How can a small protein cover a hydrophobic patch while accommodating the charges around it? The target, a peptidase from a viral metagenome, poses this problem with a helical surface where leucines and isoleucines lie among histidines, lysines, arginines and glutamates.

Target sequence: MAKTTQQDFREFQKEFTKYVELFGLKGYSLFFGREEIDGGYAEIRVNVRDRVVTVVLNTEKHEKHFQTMRDCAKHEALHLLIARLEDLAKRRYVTPGDISEECEGIVEILEKSIP

Starting minibinder, 92 residues: MKKKKERKEERKERKEVLKEFFKELVKILKRLMEKLGKKDVAEEIEKKFDKAFNRYLDADDDDDDDDDIDEVFEVLIEILEEIVEIFLDKHQ

In silico complex, binder last:
């Protein structure tokens, strides 16, 4: 079975960091791992309150989709971008103001990227 | 009985809040994609989002609707991936 390599892991870390910088997601403590995980090419674990992120590249390659390290890193970085919105959606109580504020923040980041 | 009914009402209220704001977010993202000349892609992604979100809205009141909202967020990620890729291509 195909496995990711150490070179894949270095590329993944480089690409993930690039997207974090692109989105201006400063203030997170980033930790990278490479281990066997169930499903997918990668996984992100976000503690929004403590601003700690662990990003894991799977040692195993899945054949379900073509995936580059750039694509995997982009996918996980976008989960970080919307992590607070995902957290809000799963809370027992959420206000329209909380969601609106978070959505406006995400749009602001994207609009800065479009001339 | 009272607690179960209160939880069901809270879930329904949460879904209505999320519905309203996800619709607005997708509208904004669709407008951005249209500015980038990707109207056909924007329409297809909107259909995919609506399908995933309607499944979430129709889900039972058990704990499995967290899995359905995860599907909604994966579609949102797909939209964002397309926008970021288009933007990076124009600036490379």
């Amino acid at each position: 079975m195909a496995k990711t390599t150490q070179q894949d892991f270095r590329e993944f870390q480089k690409e993930f960091t690039k997207y974090v910088e692109l989105f201006g997601l400063k203030g997170y403590s980033l930790f990278f791992g490479r281990e066997e995980i169930d499903g997918g090419y990668a996984e992100i674990r976000v503690n929004v309150r403590d601003r700690v992120v662990t990003v894991v590249l799977n040692t195993e390659k899945h054949e379900k989709h073509f995936q580059t390290m750039r694509d995997c890193a982009k996918h996980e970085a976008l989960h970080l971008l919307i992590a607070r919105l995902e957290d809000l959606a799963k809370r027992r109580y959420v206000t329209p103001g909380d969601i609106s504020e978070e959505c406006e923040g995400i749009v602001e980041i994207l609009e800065k990227s479009i001339p | 009985m009272k607690k179960k009914k209160e939880r069901k009402e809270e879930r329904k209220e949460r879904k209505e809040v999320l519905k309203e704001f996800f619709k607005e977010l997708v509208k904004i993202l669709k407008r951005l994609m249209e500015k980038l000349g990707k109207k056909d892609v924007a329409e297809e992604i909107e259909k995919k989002f609506d399908k995933a979100f309607n499944r979430y809205l129709d889900a039972d009141d058990d704990d499995d609707d967290d899995d359905d909202i995860d599907e909604v967020f994966e579609v949102l990620i797909e939209i964002l991936e397309e926008i970021v890729e288009i933007f990076l291509d124009k600036h490379q």

The binder meets the target with helices 1 and 3. All structures and effects described here come from computation, and none from experiment. Each mutant carries substitutions in the binder and is compared with the reference, the best design so far, which at first is the starting sequence.

What happens when K35H in helix 1 is paired with I77V in helix 3?

Prediction: The pair is predicted to improve binding, and this mutant becomes the reference. The smaller Val77 keeps the isoleucine's contacts with target His75, Leu78, His79 and Ile82, while position 35 has no lasting contact before or after. Elsewhere, binder Asp89 gains a salt bridge to target Lys74. The contacts do not reveal which substitution helps.

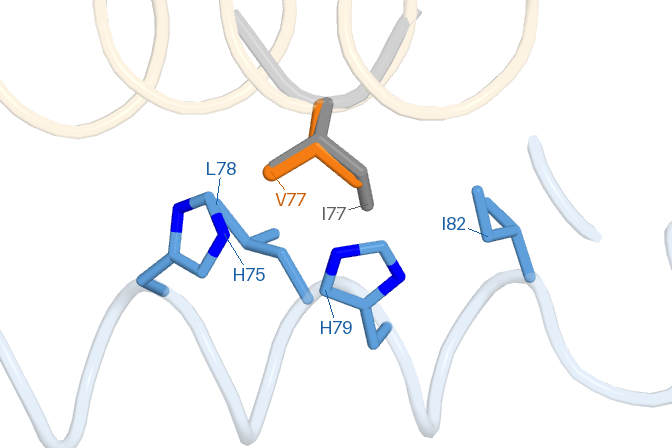
I77V beside target His75, Leu78, His79 and Ile82, with the old side chain gray, the new one orange and target residues blue. Each close-up shows one of several predicted models, with close polar atoms joined by dashes; a bond that most other predictions lack is treated as absent in the text.

How do F21L in helix 1 and E85D and L88A in helix 3 affect binding?

Prediction: The predicted effect is negative. Binder Phe21 lies against target Pro96, Ile99 and Ser100, whereas leucine reaches only Ile99. Ala88 gives up a contact with target Leu22, and although binder Asp85 keeps a salt bridge to target Lys74, binder Asp89 loses its own. Reduced coverage by shorter side chains is a plausible cause.

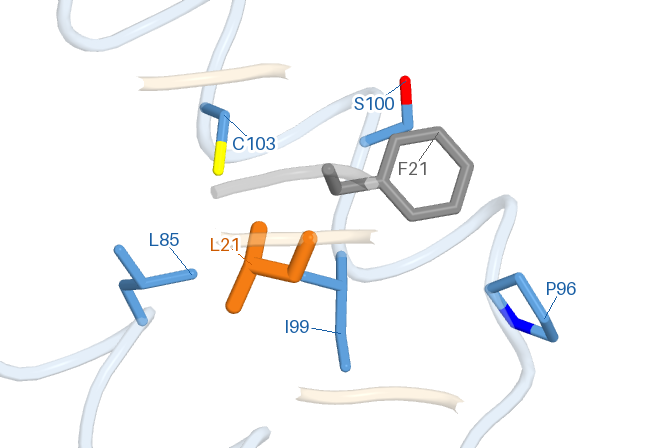
F21L with target Pro96, Ile99 and Ser100.

What follows from L32A in helix 1 together with E81I in helix 3?

Prediction: This mutant is predicted to weaken binding sharply. In the reference, binder Leu32 touches target Ile114, and binder Glu81 hydrogen-bonds to target His75 while resting against Leu78. The mutant cannot be placed reliably on the target, so there are no new contacts to explain the loss.

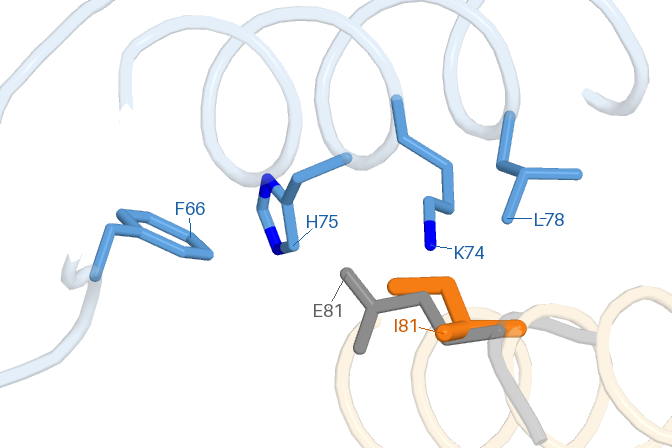
E81I near target Phe66, Lys74, His75 and Leu78.

What if two helix 3 glutamates are replaced, through E74Q and E81V?

Prediction: The predicted effect is strongly negative, and no dependable bound arrangement emerges. Binder Glu74 normally hydrogen-bonds to target His75 and His79, and binder Glu81 shares the first of these histidines. Glutamine lacks the carboxylate's charge and valine has no polar side-chain group, so disruption of this network is a reasonable inference.

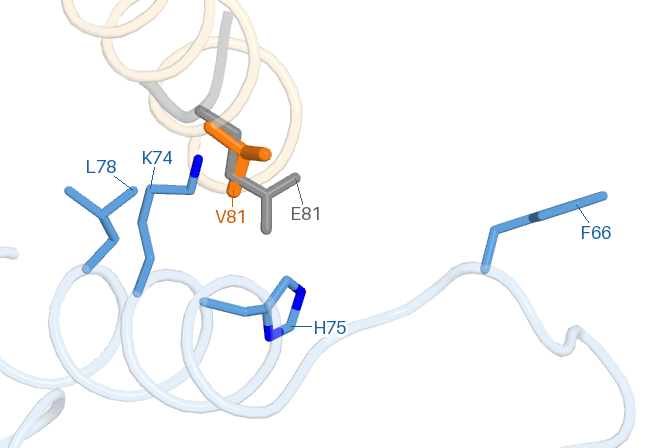
E81V alongside target Phe66, Lys74, His75 and Leu78.

How do the same positions respond to E74D and E81Q?

Prediction: These substitutions are also predicted to impair binding severely, leaving the binder's placement uncertain. Aspartate keeps the charge of binder Glu74 but is one methylene shorter, and may fail to reach both target histidines. Position 81 changes too, so the blame cannot be assigned to either alone.

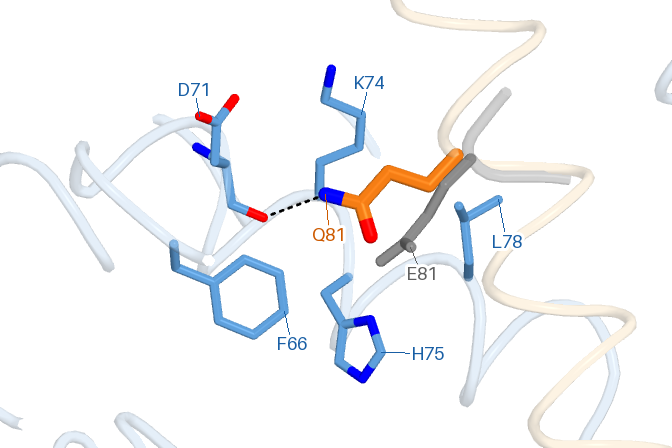
E81Q among target Asp71, Lys74, His75 and Leu78.

What is the effect of L18M in helix 1 with F73L in helix 3?

Prediction: The combination is predicted to weaken binding. Met18 preserves the contacts with target Ala89 and Ile99. Binder Phe73, however, spans target Ile82, Leu85, Glu86 and Ala89, and leucine retains only Glu86. Contacts with target Leu22 and Lys74 also disappear farther along helix 3. Losing the broad aromatic ring seems the likelier cause.

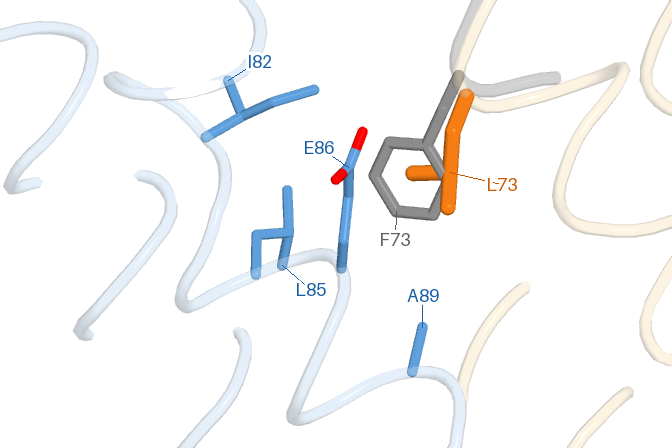
F73L facing target Ile82, Leu85, Glu86 and Ala89.

How does the binder fare with F73D and E85Q, both in helix 3?

Prediction: A large negative effect is predicted, with no trustworthy model of the complex. Asp73 would put a charge against a largely hydrophobic patch and near target Glu86, while neutral Gln85 cannot keep the salt bridge to target Lys74. Either could contribute.

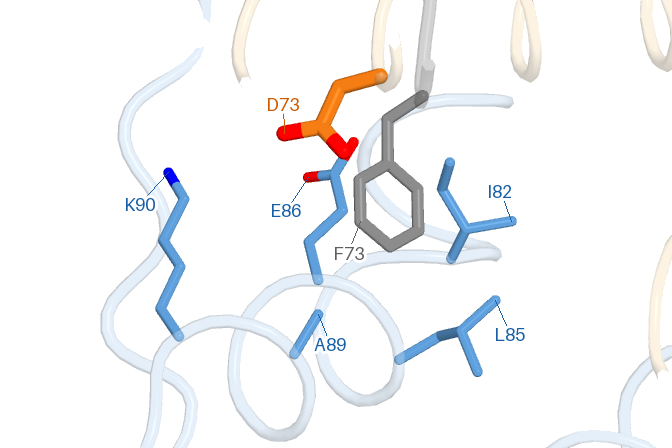
F73D with target Ile82, Leu85, Glu86, Ala89 and Lys90.

What do I69A, V84Q and L88W do along helix 3?

Prediction: Together they are predicted to impair binding greatly. In the reference, binder Ile69 meets target Lys90, binder Val84 meets target Phe23 and Lys74, and binder Leu88 meets target Leu22. The mutant has no reliable placement, so lost contact at 69, polarity at 84 and bulk at 88 all remain possible causes.

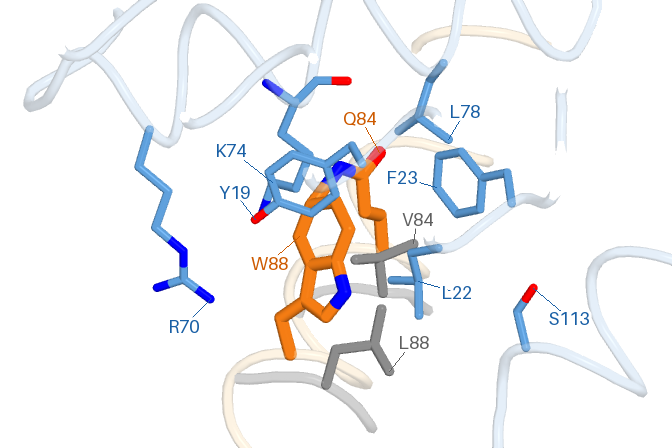
V84Q and L88W, overlaid on the reference pose, near target Tyr19, Leu22, Phe23 and Lys74.

What results from I28R in helix 1 combined with E81A in helix 3?

Prediction: The predicted effect is positive, and both substitutions enter the reference. Arg28 keeps the contact with target Val107 and adds a salt bridge to Glu104, as suits a long hydrocarbon stem with a charged tip. Binder Leu25 also gains contact with target Cys103. Ala81 loses the hydrogen bond to target His75 and only grazes Lys74 and Leu78, and a few other contacts lapse, including the salt bridge from binder Glu10 to target Arg92.

Binder Glu81 is therefore dispensable in this setting. The earlier losses involving it may reflect the accompanying substitutions, or a poor fit of isoleucine, valine and glutamine there.

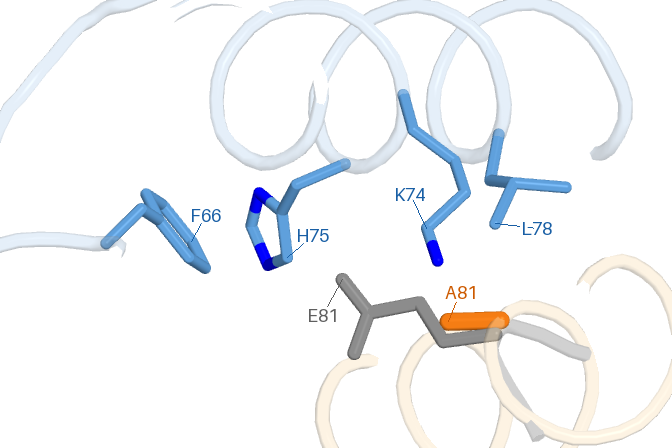
E81A beside target Phe66, Lys74, His75 and Leu78.

How does binding respond to K3E in helix 1 plus F87S and L88E in helix 3?

Prediction: This mutant is predicted to strengthen binding and becomes the reference. Where binder Leu88 only skims target Tyr19 and Arg70, glutamate hydrogen-bonds to Tyr19 and forms a salt bridge with target Lys74, replacing the one from binder Glu85. Ser87 keeps target Ile114 but loses Ser113, and position 3 makes no stable contact. Binder Leu80 and Val84 regain target Leu110 and Lys74, respectively. The polar partners of Glu88 offer a plausible explanation, though its contribution is not isolated.

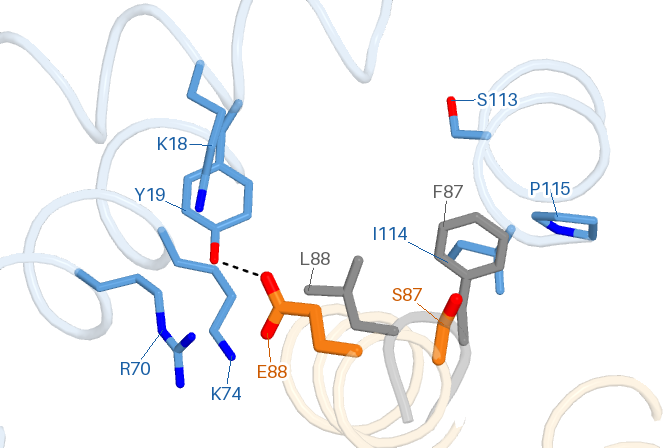
L88E and F87S with target Tyr19, Lys74, Ser113 and Ile114.

What happens with R7E and E10F in helix 1 and L80Y in helix 3?

Prediction: The set is predicted to weaken binding substantially. The local contacts look attractive: Glu7 turns a like-charge approach to target Arg92 into a salt bridge, Phe10 leans on target Tyr93, and Tyr80 adds target Ile82 and Ile106 to Leu78 and Leu110. Yet binder Leu25 loses target Cys103, and binder Leu76 loses target Ile82. The bulky tyrosine may disturb neighboring packing, but the contacts do not clearly explain so large a loss.

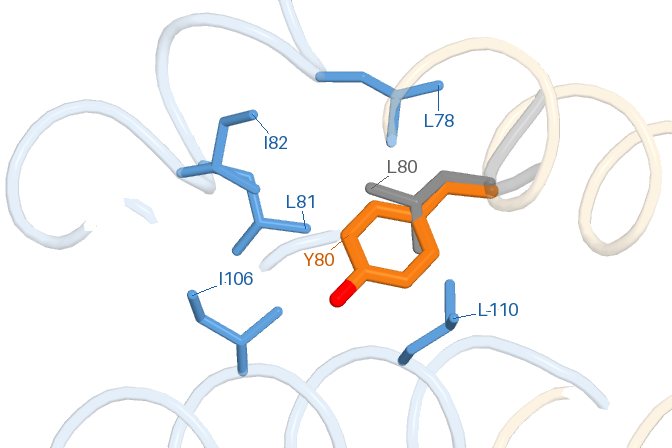
L80Y among target Leu78, Leu81, Ile82, Ile106 and Leu110.

What does R14M in helix 1 do alongside L80E in helix 3?

Prediction: The predicted effect is negative. Met14 touches target Val94 but cannot reproduce the arginine's hydrogen bond to the backbone of target Ala89. Glu80 stays against target Leu78 and Leu110, where shielding a charge from water is probably costly. Binder Leu76 loses its contact, although binder Leu32 and Leu36 gain new ones.

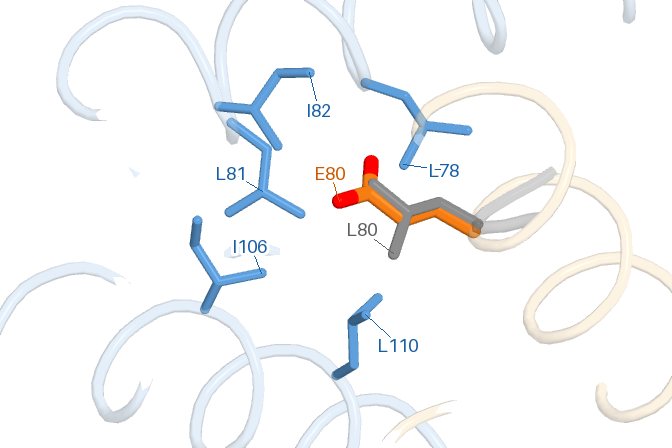
L80E near target Leu78, Ile82 and Leu110.

How do the helix 1 substitutions R7M and L29F compare with the reference?

Prediction: They are predicted to impair binding. Met7 removes a positive charge near target Arg92, which now pairs with binder Glu10. However, neither new side chain holds a steady contact, whereas binder Leu29 at least brushes target Leu110. Binder Leu76 also parts from target Ile82. These modest shifts leave the cause unclear.

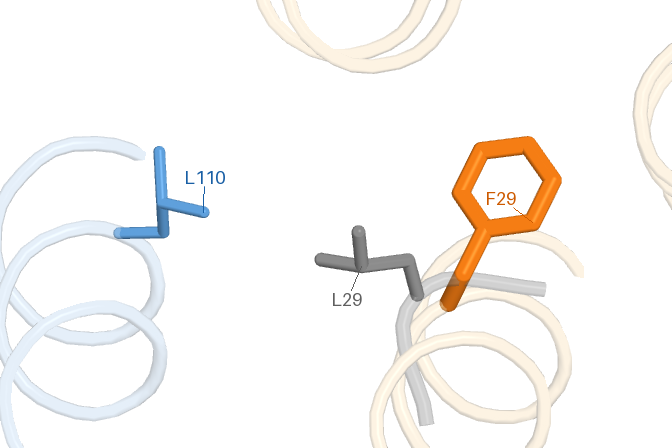
L29F shown with target Leu110.

What is expected from E10R and L25I, both in helix 1?

Prediction: This pair is predicted to weaken binding. Ile25 keeps target Cys103 and adds Val107. Arg10 engages target Tyr93 more fully than the glutamate does, but brings a positive charge close to target Arg92. Repulsion may outweigh the added contact, and the β-branched isoleucine may suit the helix less well than leucine.

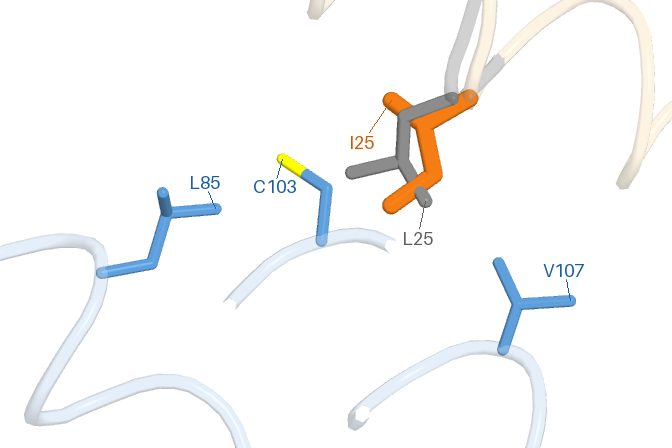
L25I beside target Leu85, Cys103 and Val107.

What comes of L18Q in helix 1 with D66N and I83V in helix 3?

Prediction: A negative effect is predicted. Gln18 trades hydrophobic contact with target Ala89 and Ile99 for a hydrogen bond to the Ala89 backbone. Asn66 no longer holds target Lys90, and Val83 loses a faint contact with target Ile114. Binder Leu76 and Leu80 shed contacts too, suggesting that the hydrogen bond does not repay the lost packing.

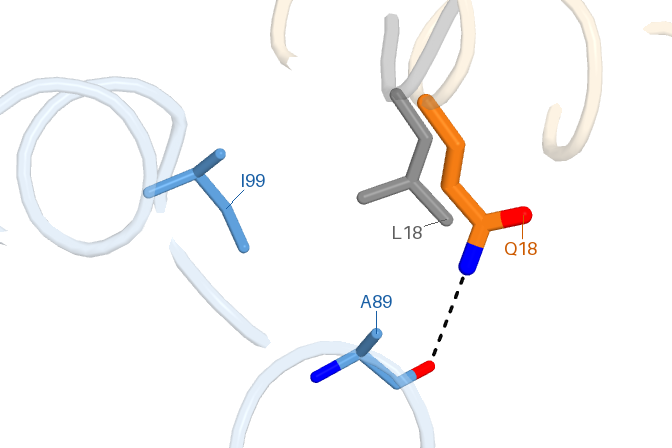
L18Q facing target Ala89 and Ile99.

How does a mutant with R7E in helix 1 and D66E and V84L in helix 3 perform?

Prediction: The predicted effect is roughly neutral, and the reference stays. Glu7 forms a salt bridge with target Arg92, and Leu84 extends beyond target Phe23 and Lys74 to Tyr19, Leu78 and Leu110. Meanwhile Glu66 loses target Lys90, binder Leu80 loses target Leu110, and binder Glu88 lies less closely against target Tyr19. Gains and losses may cancel.

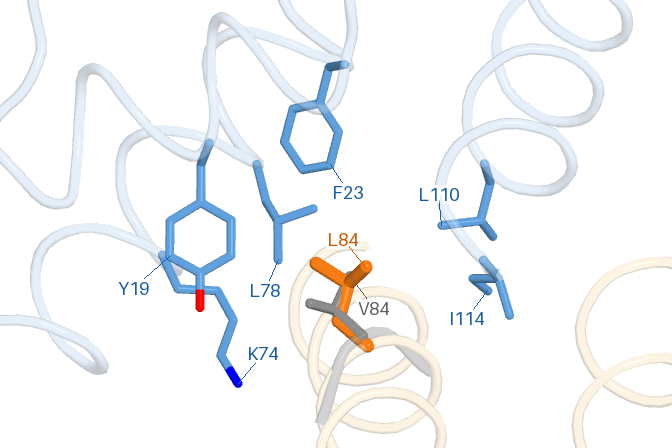
V84L among target Tyr19, Phe23, Lys74, Leu78 and Leu110.

What if helix 1 carries V17Y and L29F?

Prediction: Binding is predicted to be essentially unchanged, and neither substitution is kept. Tyr17 retains target Pro96 and hydrogen-bonds to the backbone of target Val94. Phe29 this time reaches target Ile106 and Leu110, and binder Leu32 also meets the latter. The loss of contact between binder Leu76 and target Ile82 may offset these additions.

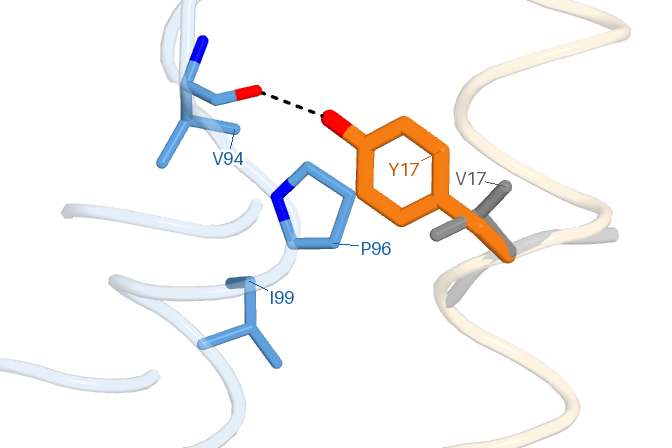
V17Y with target Val94, Pro96 and Ile99.

The best design overall carries K3E, I28R, K35H, I77V, E81A, F87S and L88E. Together these are predicted to improve binding greatly over the start, and the interface is modelled with confidence.

Final sequence: MKEKKERKEERKERKEVLKEFFKELVKRLKRLMEHLGKKDVAEEIEKKFDKAFNRYLDADDDDDDDDDIDEVFEVLVEILAEIVEISEDKHQ

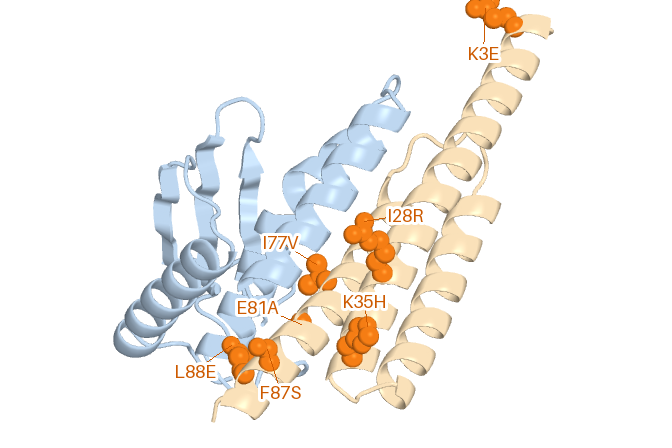
The whole final complex, with the target pale blue, the binder pale orange and side chains that differ from the start as orange spheres.

For this target, the predictions favor a hydrophobic center of well-sized side chains. On binder helix 1, Leu18 and aromatic Phe21 cover the area around target Ile99. On helix 3, aromatic Phe73 and aliphatic Leu76, Val77, Leu80 and Val84 follow the surface from target Ala89 past Ile82 and Leu78 to Phe23.

Around that center, they favor matched polar partners: binder Glu74 for target His75 and His79, binder Arg28 for target Glu104, binder Glu88 for target Tyr19 and Lys74, binder Asp70 for target Lys90, and binder Arg14 for the target backbone. A small alanine is enough at binder position 81.

The predictions disfavor mutants that shrink binder Phe21 or Phe73, alter Glu74, put polar or charged groups at 18, 73, 80 or 84, or place a positive charge at 10. Since every mutant combines substitutions, these preferences are inferences. Added contacts tend to bring no predicted gain when existing packing, such as that of binder Leu76 against target Ile82, is lost in exchange.